The target was antibiotic biosynthesis monooxygenase from the Terrabacteria group: MSEITVVATIHPKPGHADALIREMQANAANVHNEPGCLHYTYHRGIDDPDAIVVIERWASEAALQDHAAAPHMAAFSARAQEHRDAPADVVRYEMVPIDGDPAKSHF

The starting antibody Fv (heavy chain H: and light chain L:, each numbered sequentially) was: VH: EVQLQQFGAELVKPGASVKISCKASGYGYDYPNIDWVKQSHGKSLEWIGDINGYNGKPVYNQKFKGKATLTVDKSSSTAYMELRSLTSEDTAIYYCARRFQGAFLHWGQGTSVTVSS VL: DIVMTQSPSSLSVSAGEKVTMSCKSSQSLFDSDKNKNYLAWYQQKPGQPPKLLISGASTRESGVPDRFTGSGSGTDFTLTISSVQAEDLAVYYCQNSLEKPSTFGAGTKLELK

Predicted structure:
């Protein structure tokens, strides 16, 4: 079954990036405990501290759909809405295989 | 606050088609999968199918293939179900629902479809 | 398709009484990888959509009173209401949550005398 890589672009309100990141960090353990979560990390722009992305790997389409429907994600969304200008932009990828060093070909 | 918004009631004639909608909001992702469930008056629930909000790919209960067509408009986070060649057997309440670990955690309020001559 | 059979079709009881209703599946709903029975119970009051009460055969959903208990495994499941309240008047459905097509029992209607 194909794993899914997700890059989610987060849109904080001006001045709210720190608060939004704290809410995201508070929810991280819930996401990591989801059975199909293979990777879930937060990234902040070096040149633009309001640029935030989430990089994710999910074991399957069903796992990603369960993540989207999870009660802890709904609770997070409610706490986060005052800090966001717009919903996240979510783009799904499949990882392209590389014949090379395993430590550098996979995350 | 997670919501699945459905509207109203539809009174339609036999042989016609009807298209009903379900708007999803309050999720962390913009494009959730949406399931559809039929309930005839005083009877049990029947799963019609679901649709993937990202790629628009439906999965149908074989019983409803040819009767139901599921679509999604990603820009509005709205799922649609079209029922064609309506008969009195299609008179029912039609729910949209959101699946979580196989169960239906969230439900719309339902759209009542009445087929009468 | 997994066939879900509920019994009885209706119950008429006095407030405060304990009720038990049965749900049987034609195939096991146990997933050994997740060590979980994929059976859900729903409550549906007149004019309302179904409401998820129990998932995973025995896990109460948020906000569901302690008087509701799900039990059983494999193919045999039970919903118990320890002390029926007036607000519990509804039809109760069980659901195969293991695989598609999702299938439901015919329901058990709970009425007060």
């Amino acid at each position: 079954m194909s794993e899914i890589t997700v890059v989610a672009t987060i849109h904080p309100k001006p001045g709210h990036a720190d608060a939004l990141i704290r809410e995201m960090q508070a929810n991280a353990a819930n996401v990591h405990n989801e059975p199909g979560c293979l990777h879930y990390t937060y990234h902040r722009g070096i040149d633009d501290p309001d640029a935030i992305v989430v990089i994710e790997r999910w074991a399957s389409e069903a796992a990603l759909q369960d993540h989207a429907a999870a009660p802890h994600m709904a609770a997070f969304s409610a706490r986060a809405q005052e800090h966001r200008d717009a919903p996240a932009d979510v783009v799904r990828y499949e990882m392209v295989p590389i014949d090379g060093d395993p430590a550098k070909s996979h995350f | 606050e997670v919501q699945l918004q459905q509207f109203g009631a539809e009174l339609v004639k036999p042989g016609a088609s009807v298209k009903i909608s379900c708007k999803a909001s309050g999720y962390g992702y913009d494009y959730p999968n949406i399931d559809w469930v039929k309930q005839s008056h005083g009877k049990s629930l029947e799963w019609i199918g679901d649709i993937n909000g990202y790629n628009g790919k439906p999965v149908y209960n074989q019983k409803f293939k040819g009767k139901a067509t599921l679509t999604v408009d990603k820009s509005s986070s709205t799922a649609y179900m079209e029922l064609r060649s309506l008969t009195s057997e299609d008179t029912a309440i039609y729910y949209c629902a959101r699946r979580f670990q196989g169960a239906f955690l969230h439900w719309g309020q339902g759209t009542s479809v009445t087929v009468s001559s | 398709d997994i066939v879900m059979t509920q019994s009885p079709s209706s119950l008429s009881v006095s407030a405060g009484e304990k009720v038990t209703m049965s749900c049987k599946s034609s195939q096991s709903l146990f997933d050994s990888d997740k060590n979980k029975n994929y059976l859900a119970w729903y409550q549906q009051k007149p004019g309302q959509p179904p409401k998820l009460l129990i998932s995973g055969a025995s896990t109460r959903e948020s906000g569901v009173p302690d008087r509701f208990t799900g039990s059983g495994s494999g193919t045999d499941f039970t919903l118990t209401i320890s002390s029926v309240q007036a607000e519990d008047l509804a039809v109760y459905y069980c659901q195969n949550s293991l695989e598609k097509p999702s299938t439901f029992g015919a329901g058990t209607k709970l009425e007060l005398k």

All structures and outcomes here came from computational prediction, and none was measured in an assay.

Round 1 tried H:Tyr54Leu + H:Asn55Glu in CDR-H2. The tyrosine had rested on target Val90 and Arg92, and the asparagine had grazed Arg92. The variant was predicted to bind less tightly than the parent sequence. H:Glu55 formed a salt bridge with Arg92, but H:Leu54 no longer reached Val90, suggesting that the charge pair could not repay the lost ring.

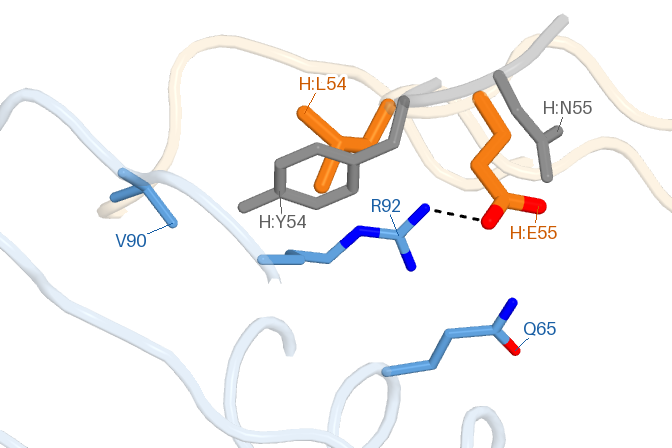
H:Tyr54Leu + H:Asn55Glu beside target Gln65, Val90 and Arg92, with old side chains gray, new ones orange and target residues blue. These views use one predicted model apiece and draw its polar contacts as dashes; the text goes by what most predictions agree on, which may be fewer bonds.

Round 2 combined H:Tyr29Leu + H:Pro32Met + L:Glu99Ser. In CDR-H1, H:Tyr29 had hydrogen-bonded to target Glu56 and His67 while lying against Leu64, His67, Ala68 and Val90. H:Pro32 had brushed target Gln65, and L:Glu99 had no steady contact. Against the parent sequence, modelled binding was far weaker. No reliable pose emerged, possibly because leucine lacks both the broad face and the hydroxyl of tyrosine.

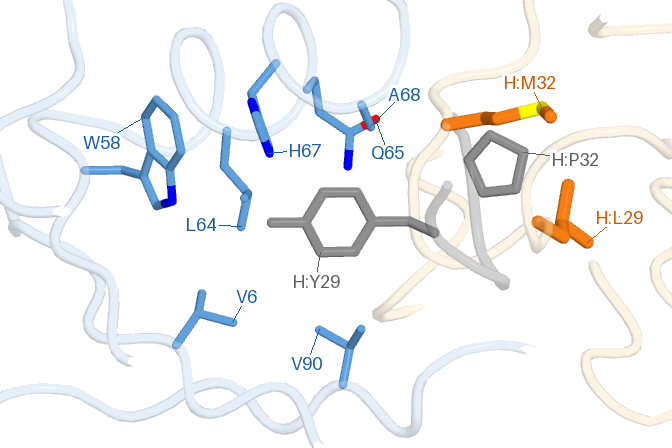
H:Tyr29Leu + H:Pro32Met laid onto the parent's pose, near target Leu64, Gln65, His67 and Val90.

Round 3 tested H:Tyr29Phe + H:Phe100Leu + H:Gln101Lys. Besides the tyrosine bonded to target Glu56 and His67, this changed two CDR-H3 residues: H:Phe100 had covered target Asp66, Ala69, Ala70 and Pro71, and H:Gln101 had made a backbone hydrogen bond to Asp66. By the model's reckoning, this was a much weaker binder than the parent sequence. Its placement was uncertain, and the missing hydroxyl, missing ring or added charge could each have contributed.

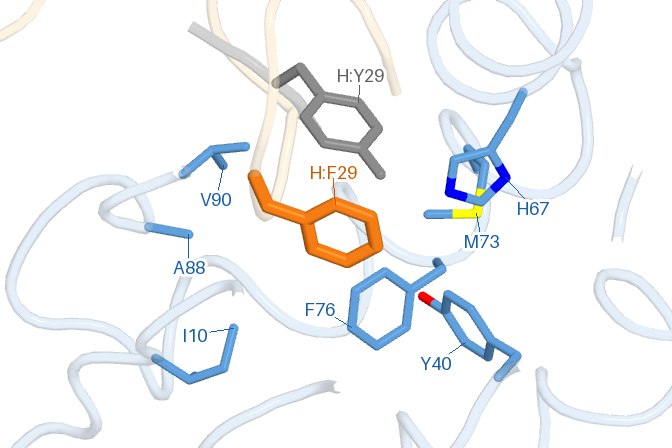
H:Tyr29Phe among target Tyr40, His67, Met73 and Val90.

Round 4 made H:Gly26Glu + H:Tyr54Leu. The CDR-H1 glycine had just reached target Ser77, while the tyrosine lay on Val90 and Arg92. For this binder, the pair was expected to hinder binding. The pose was unresolved, but a second setback involving H:Leu54 hinted that this site preferred a ring.

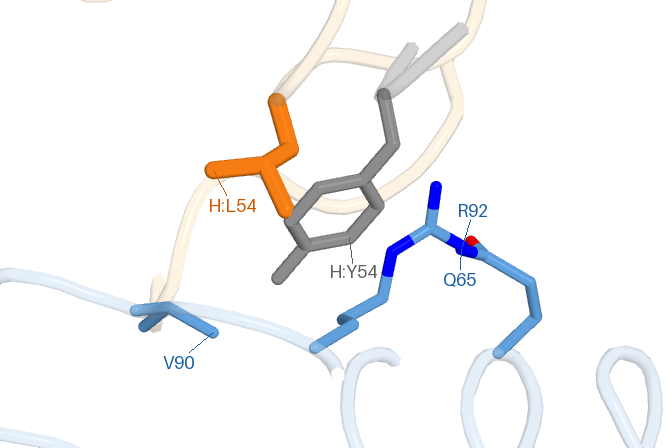
H:Tyr54Leu beside target Gln65, Val90 and Arg92.

Round 5 paired H:Pro32Leu + H:Phe100His, replacing a light touch on target Gln65 and the ring over Asp66 and Ala69 to Pro71. The mutations greatly weakened predicted binding. No dependable contacts could be assigned. Histidine may have been too polar for this mostly nonpolar patch, or leucine too bulky at H:32.

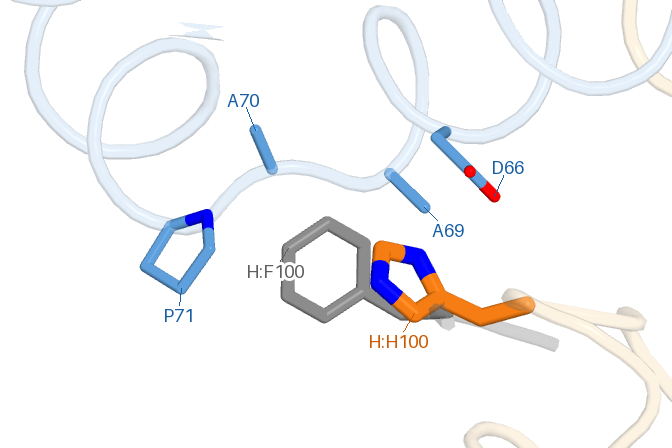
H:Phe100His beside target Asp66, Ala69, Ala70 and Pro71.

Round 6 tried H:Tyr29Leu + H:Tyr54Arg + H:Phe100Ile. These rings had met the target around His67, Arg92 and Pro71, respectively. In the prediction, the variant bound far less tightly than the parent sequence. It found no convincing pose, plausibly because three flat packing surfaces disappeared and a positive charge arrived near target Arg92.

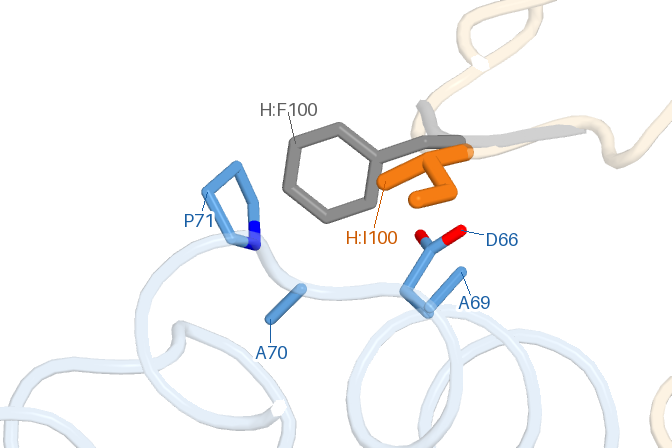
H:Phe100Ile laid onto the parent's pose, beside target Asp66, Ala69, Ala70 and Pro71.

Round 7 tested H:Gly28Ser + H:Leu105Val. The glycine had skimmed target Ala88, and the CDR-H3 leucine had leaned on Pro71. Compared with the parent sequence, computed binding was much weaker. The complex could not be placed reliably. Valine may have been too short to reach Pro71, and serine may have restricted the loop while adding little packing.

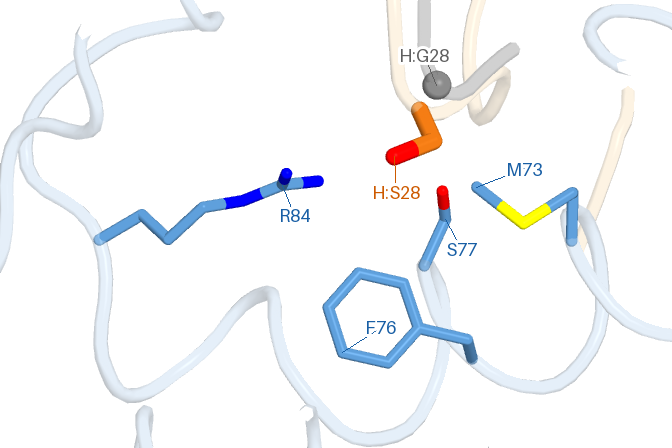
H:Gly28Ser near target Met73, Phe76, Ser77 and Arg84.

Round 8 made H:Gly28Trp + H:Pro32Ala, where the old residues had only grazed target Ala88 and Gln65. The model rated this a stronger binder, and it became the parent sequence. H:Trp28 nestled against target Ile10, Met73, Phe76, Ser77, Ala80 and Arg84, and both it and H:Tyr27 made backbone hydrogen bonds to Arg84. H:Ala32 stayed marginal, and H:Arg98 lost its bond to the backbone of target Gln65. Covering a largely hydrophobic surface with the indole probably drove the gain, although neither mutation was tested alone.

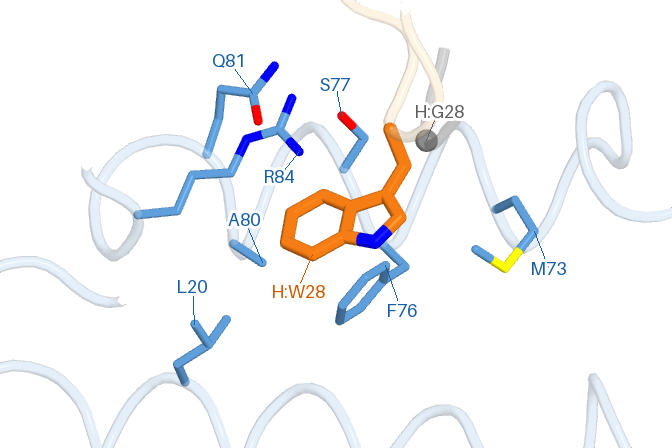
H:Gly28Trp among target Met73, Phe76, Ser77, Ala80 and Arg84.

Round 9 combined H:Tyr29Asn + H:Leu105Glu. The tyrosine had still bonded to target Glu56 and His67, and the leucine lay on Pro71. For this binder, the pair severely hindered modelled binding. No trustworthy pose remained, and polar replacements were presumably poor substitutes at two packing positions.

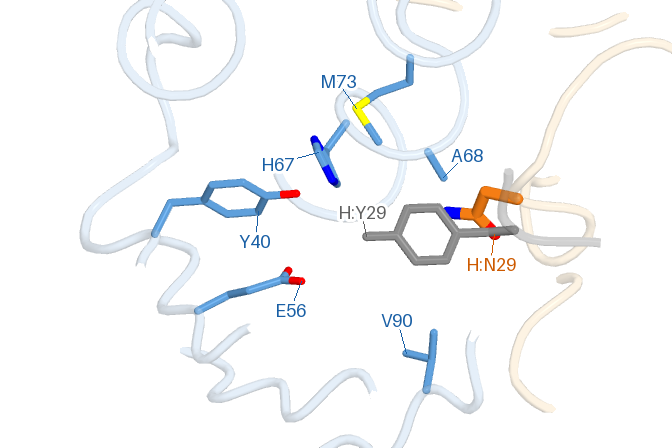
H:Tyr29Asn among target Glu56, His67, Ala68 and Val90.

Round 10 tried H:Gly26Phe + H:Tyr31Asn + H:Phe100Tyr. H:Gly26 had made a backbone hydrogen bond to target Ser77, H:Tyr31 had bonded to the Val90 backbone, and H:Phe100 had covered the Pro71 patch. The mutations weakened predicted binding. H:Tyr100 kept that patch and H:Asn31 met target Leu64 and Arg92, but H:Phe26 had no steady partner. The pose shifted, costing H:Trp28 its Ile10 contact and the loop both backbone bonds to Arg84, which may explain the decline.

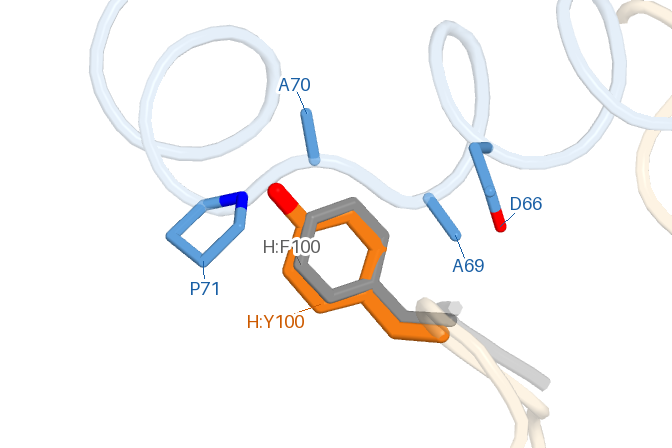
H:Phe100Tyr beside target Asp66, Ala69, Ala70 and Pro71.

Round 11 tested H:Gly26Ser + H:Phe100Tyr, again changing the residues at target Ser77 and the Pro71 patch. The variant was expected to bind less tightly than the parent sequence. Both new residues kept the old contacts, so these did not explain the result.

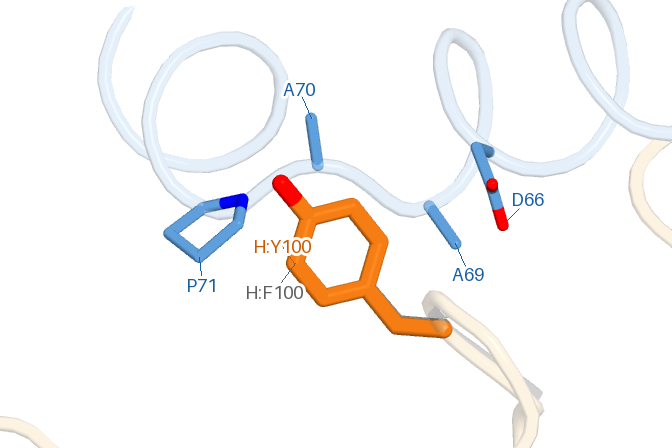
H:Phe100Tyr with target Asp66 and Ala69 to Pro71.

Round 12 made H:Trp28Leu + H:Ala32Leu. The tryptophan had spanned the target surface around Phe76, and the alanine had brushed Gln65 and Ala68. By the model's reckoning, this was a weaker binder than the parent sequence. H:Leu32 settled on target Ala68, but H:Leu28 scarcely reached Met73, while H:Val2 lost its packing on Ala74 and H:Gly26 its bond to Ser77. Hydrophobicity without the breadth of an indole seemed insufficient at H:28.

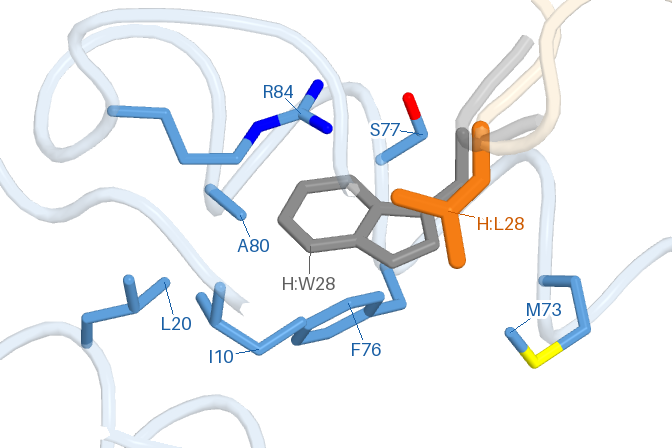
H:Trp28Leu among target Ile10, Met73, Phe76, Ser77 and Arg84.

Round 13 paired H:Tyr54Lys + H:Phe100Leu. The tyrosine had lain on target Leu64, Val90 and Arg92, and the phenylalanine on the Pro71 patch. The pair was computed to hinder binding greatly. The pose was uncertain, and likely causes were the two lost rings and repulsion between lysine and target Arg92.

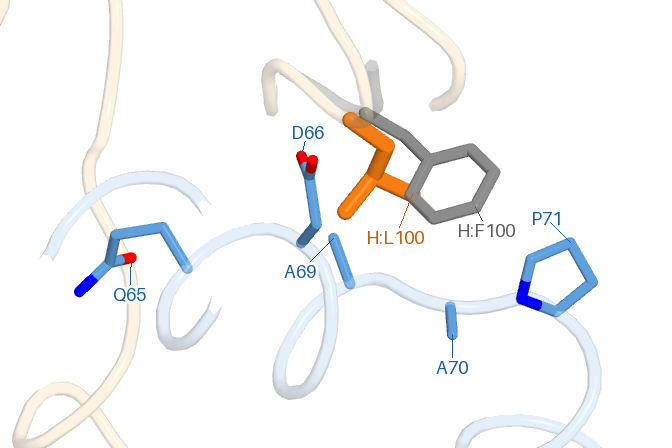
H:Phe100Leu laid onto the parent's pose, near target Asp66, Ala69, Ala70 and Pro71.

Round 14 tried H:Asn52Gly + H:Tyr54Asn. The asparagine had hydrogen-bonded to target Glu61, and the tyrosine had covered Leu64, Val90 and Arg92. The mutations sharply weakened predicted binding. No clear pose emerged, perhaps because the smaller residues left CDR-H2 little surface to offer.

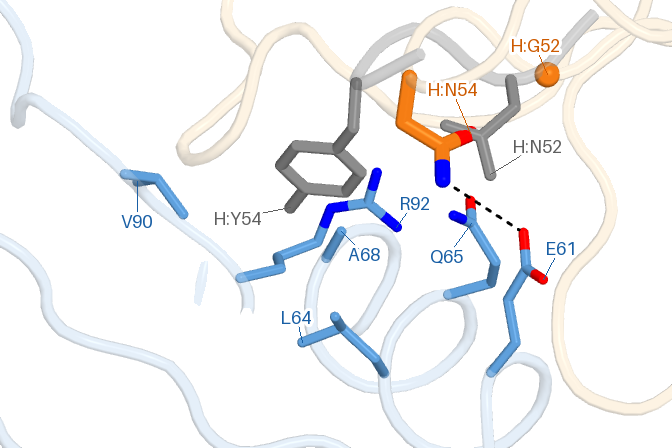
H:Asn52Gly + H:Tyr54Asn near target Glu61, Leu64, Val90 and Arg92.

Round 15 combined H:Tyr54Phe + H:Gln101Arg + L:Ala57Asn. The tyrosine had rested on target Leu64, Val90 and Arg92, the glutamine had a backbone bond to Asp66, and the CDR-L2 alanine had no stable contact. The variant was predicted to bind more tightly than the parent sequence, and all three mutations were carried forward. Contacts at these positions were unchanged and left the gain unexplained. The hydroxyl at H:54 appeared dispensable, and arginine may have suited the acidic Asp66, though no salt bridge was seen.

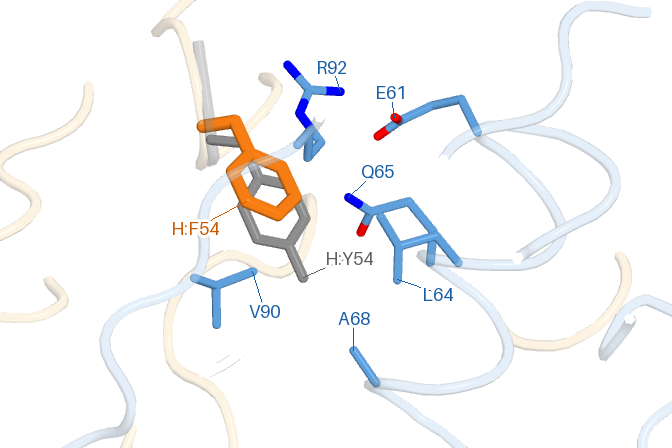
H:Tyr54Phe beside target Leu64, Val90 and Arg92.

Round 16 tested H:Tyr29Leu + H:Ala32Leu. The tyrosine had bonded to target Glu56 and sat among His67, Ala68, Met73, Ala88 and Val90, while the alanine grazed Gln65 and Ala68. Against the parent sequence, modelled binding was far weaker. H:Leu32 touched target Ala68 and Ala69, but H:Leu29 held no steady contact, and H:Trp28 lost Met73, Phe76 and Ser77. This suggested that H:Tyr29 also helped seat its neighbor.

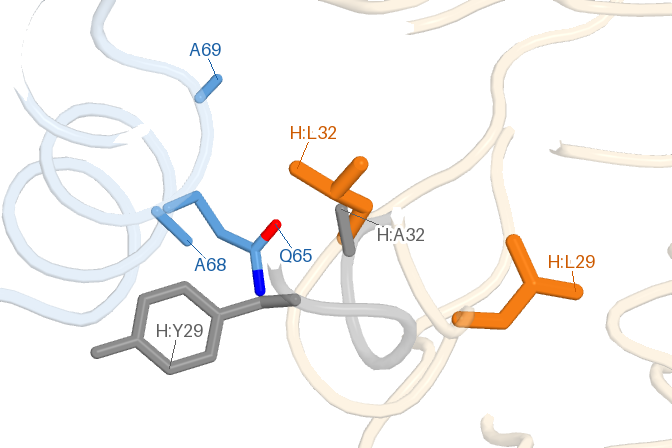
H:Tyr29Leu + H:Ala32Leu near target Gln65, Ala68 and Ala69, with the parent laid onto the variant's pose.

Round 17 made H:Gly53Met + H:Phe100Tyr. The CDR-H2 glycine had no lasting contact, and the phenylalanine had covered target Asp66 and Ala69 to Pro71. The model judged this a stronger binder than the parent sequence, and both mutations were kept. H:Met53 found no steady partner and H:Tyr100 covered the same patch. Elsewhere, H:Tyr27 and H:Trp28 gained target Gln81 and H:Tyr29 gained Ala8, while H:Asn33 lost some contact with Gln65 and H:Asn52 its bond to Glu61. Since H:Tyr100 had also appeared in two poorer variants, an indirect effect of the methionine was plausible but unproven.

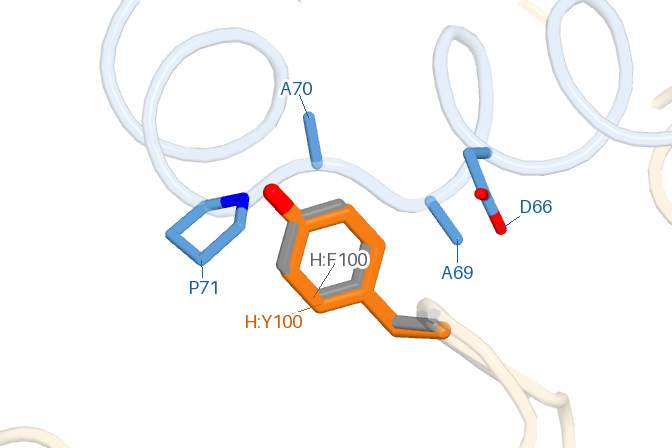
H:Phe100Tyr against target Asp66, Ala69, Ala70 and Pro71.

The best design, predicted to bind far better than the start and with a confidently modelled interface, carried H:Gly28Trp + H:Pro32Ala + H:Gly53Met + H:Tyr54Phe + H:Phe100Tyr + H:Gln101Arg + L:Ala57Asn: VH: EVQLQQFGAELVKPGASVKISCKASGYWYDYANIDWVKQSHGKSLEWIGDINMFNGKPVYNQKFKGKATLTVDKSSSTAYMELRSLTSEDTAIYYCARRYRGAFLHWGQGTSVTVSS VL: DIVMTQSPSSLSVSAGEKVTMSCKSSQSLFDSDKNKNYLAWYQQKPGQPPKLLISGNSTRESGVPDRFTGSGSGTDFTLTISSVQAEDLAVYYCQNSLEKPSTFGAGTKLELK

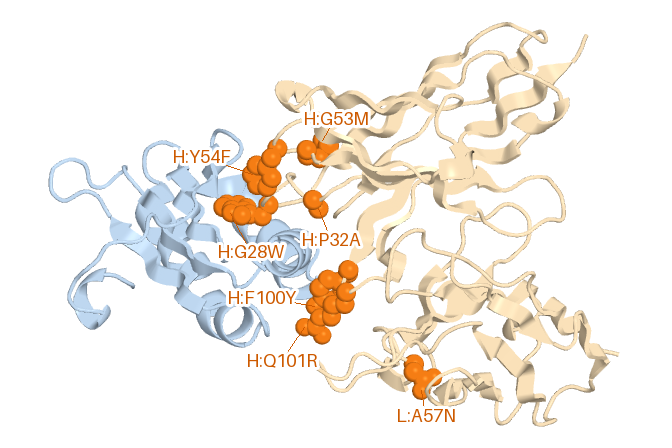
The whole final complex, with the target pale blue, the binder pale orange and side chains that differ from the start as orange spheres.

The predictions favored a heavy-chain interface built on aromatic side chains. Tryptophan suited H:28, against the target helix bearing Met73, Phe76 and Ala80. Tyrosine suited H:29, near target His67 and Val90, although its hydrogen bonds were absent from the final model. Phenylalanine or tyrosine served at H:54, over target Leu64, Val90 and Arg92, and at H:100, over Asp66 and Ala69 to Pro71. H:Tyr31 and H:Leu105 added packing, and backbone hydrogen bonds tied H:26 to H:28 to target Ser77, Gln81 and Arg84, H:Asn33 to Gln65, and H:Arg101 to Asp66.

The predictions disfavored replacing H:Gly26, H:Tyr29 or H:Leu105, putting leucine or methionine at H:32, and trading the rings at H:28, H:54 or H:100 for the aliphatic, charged or smaller polar residues tried there. Every round changed several residues, so each single-position preference remained an inference.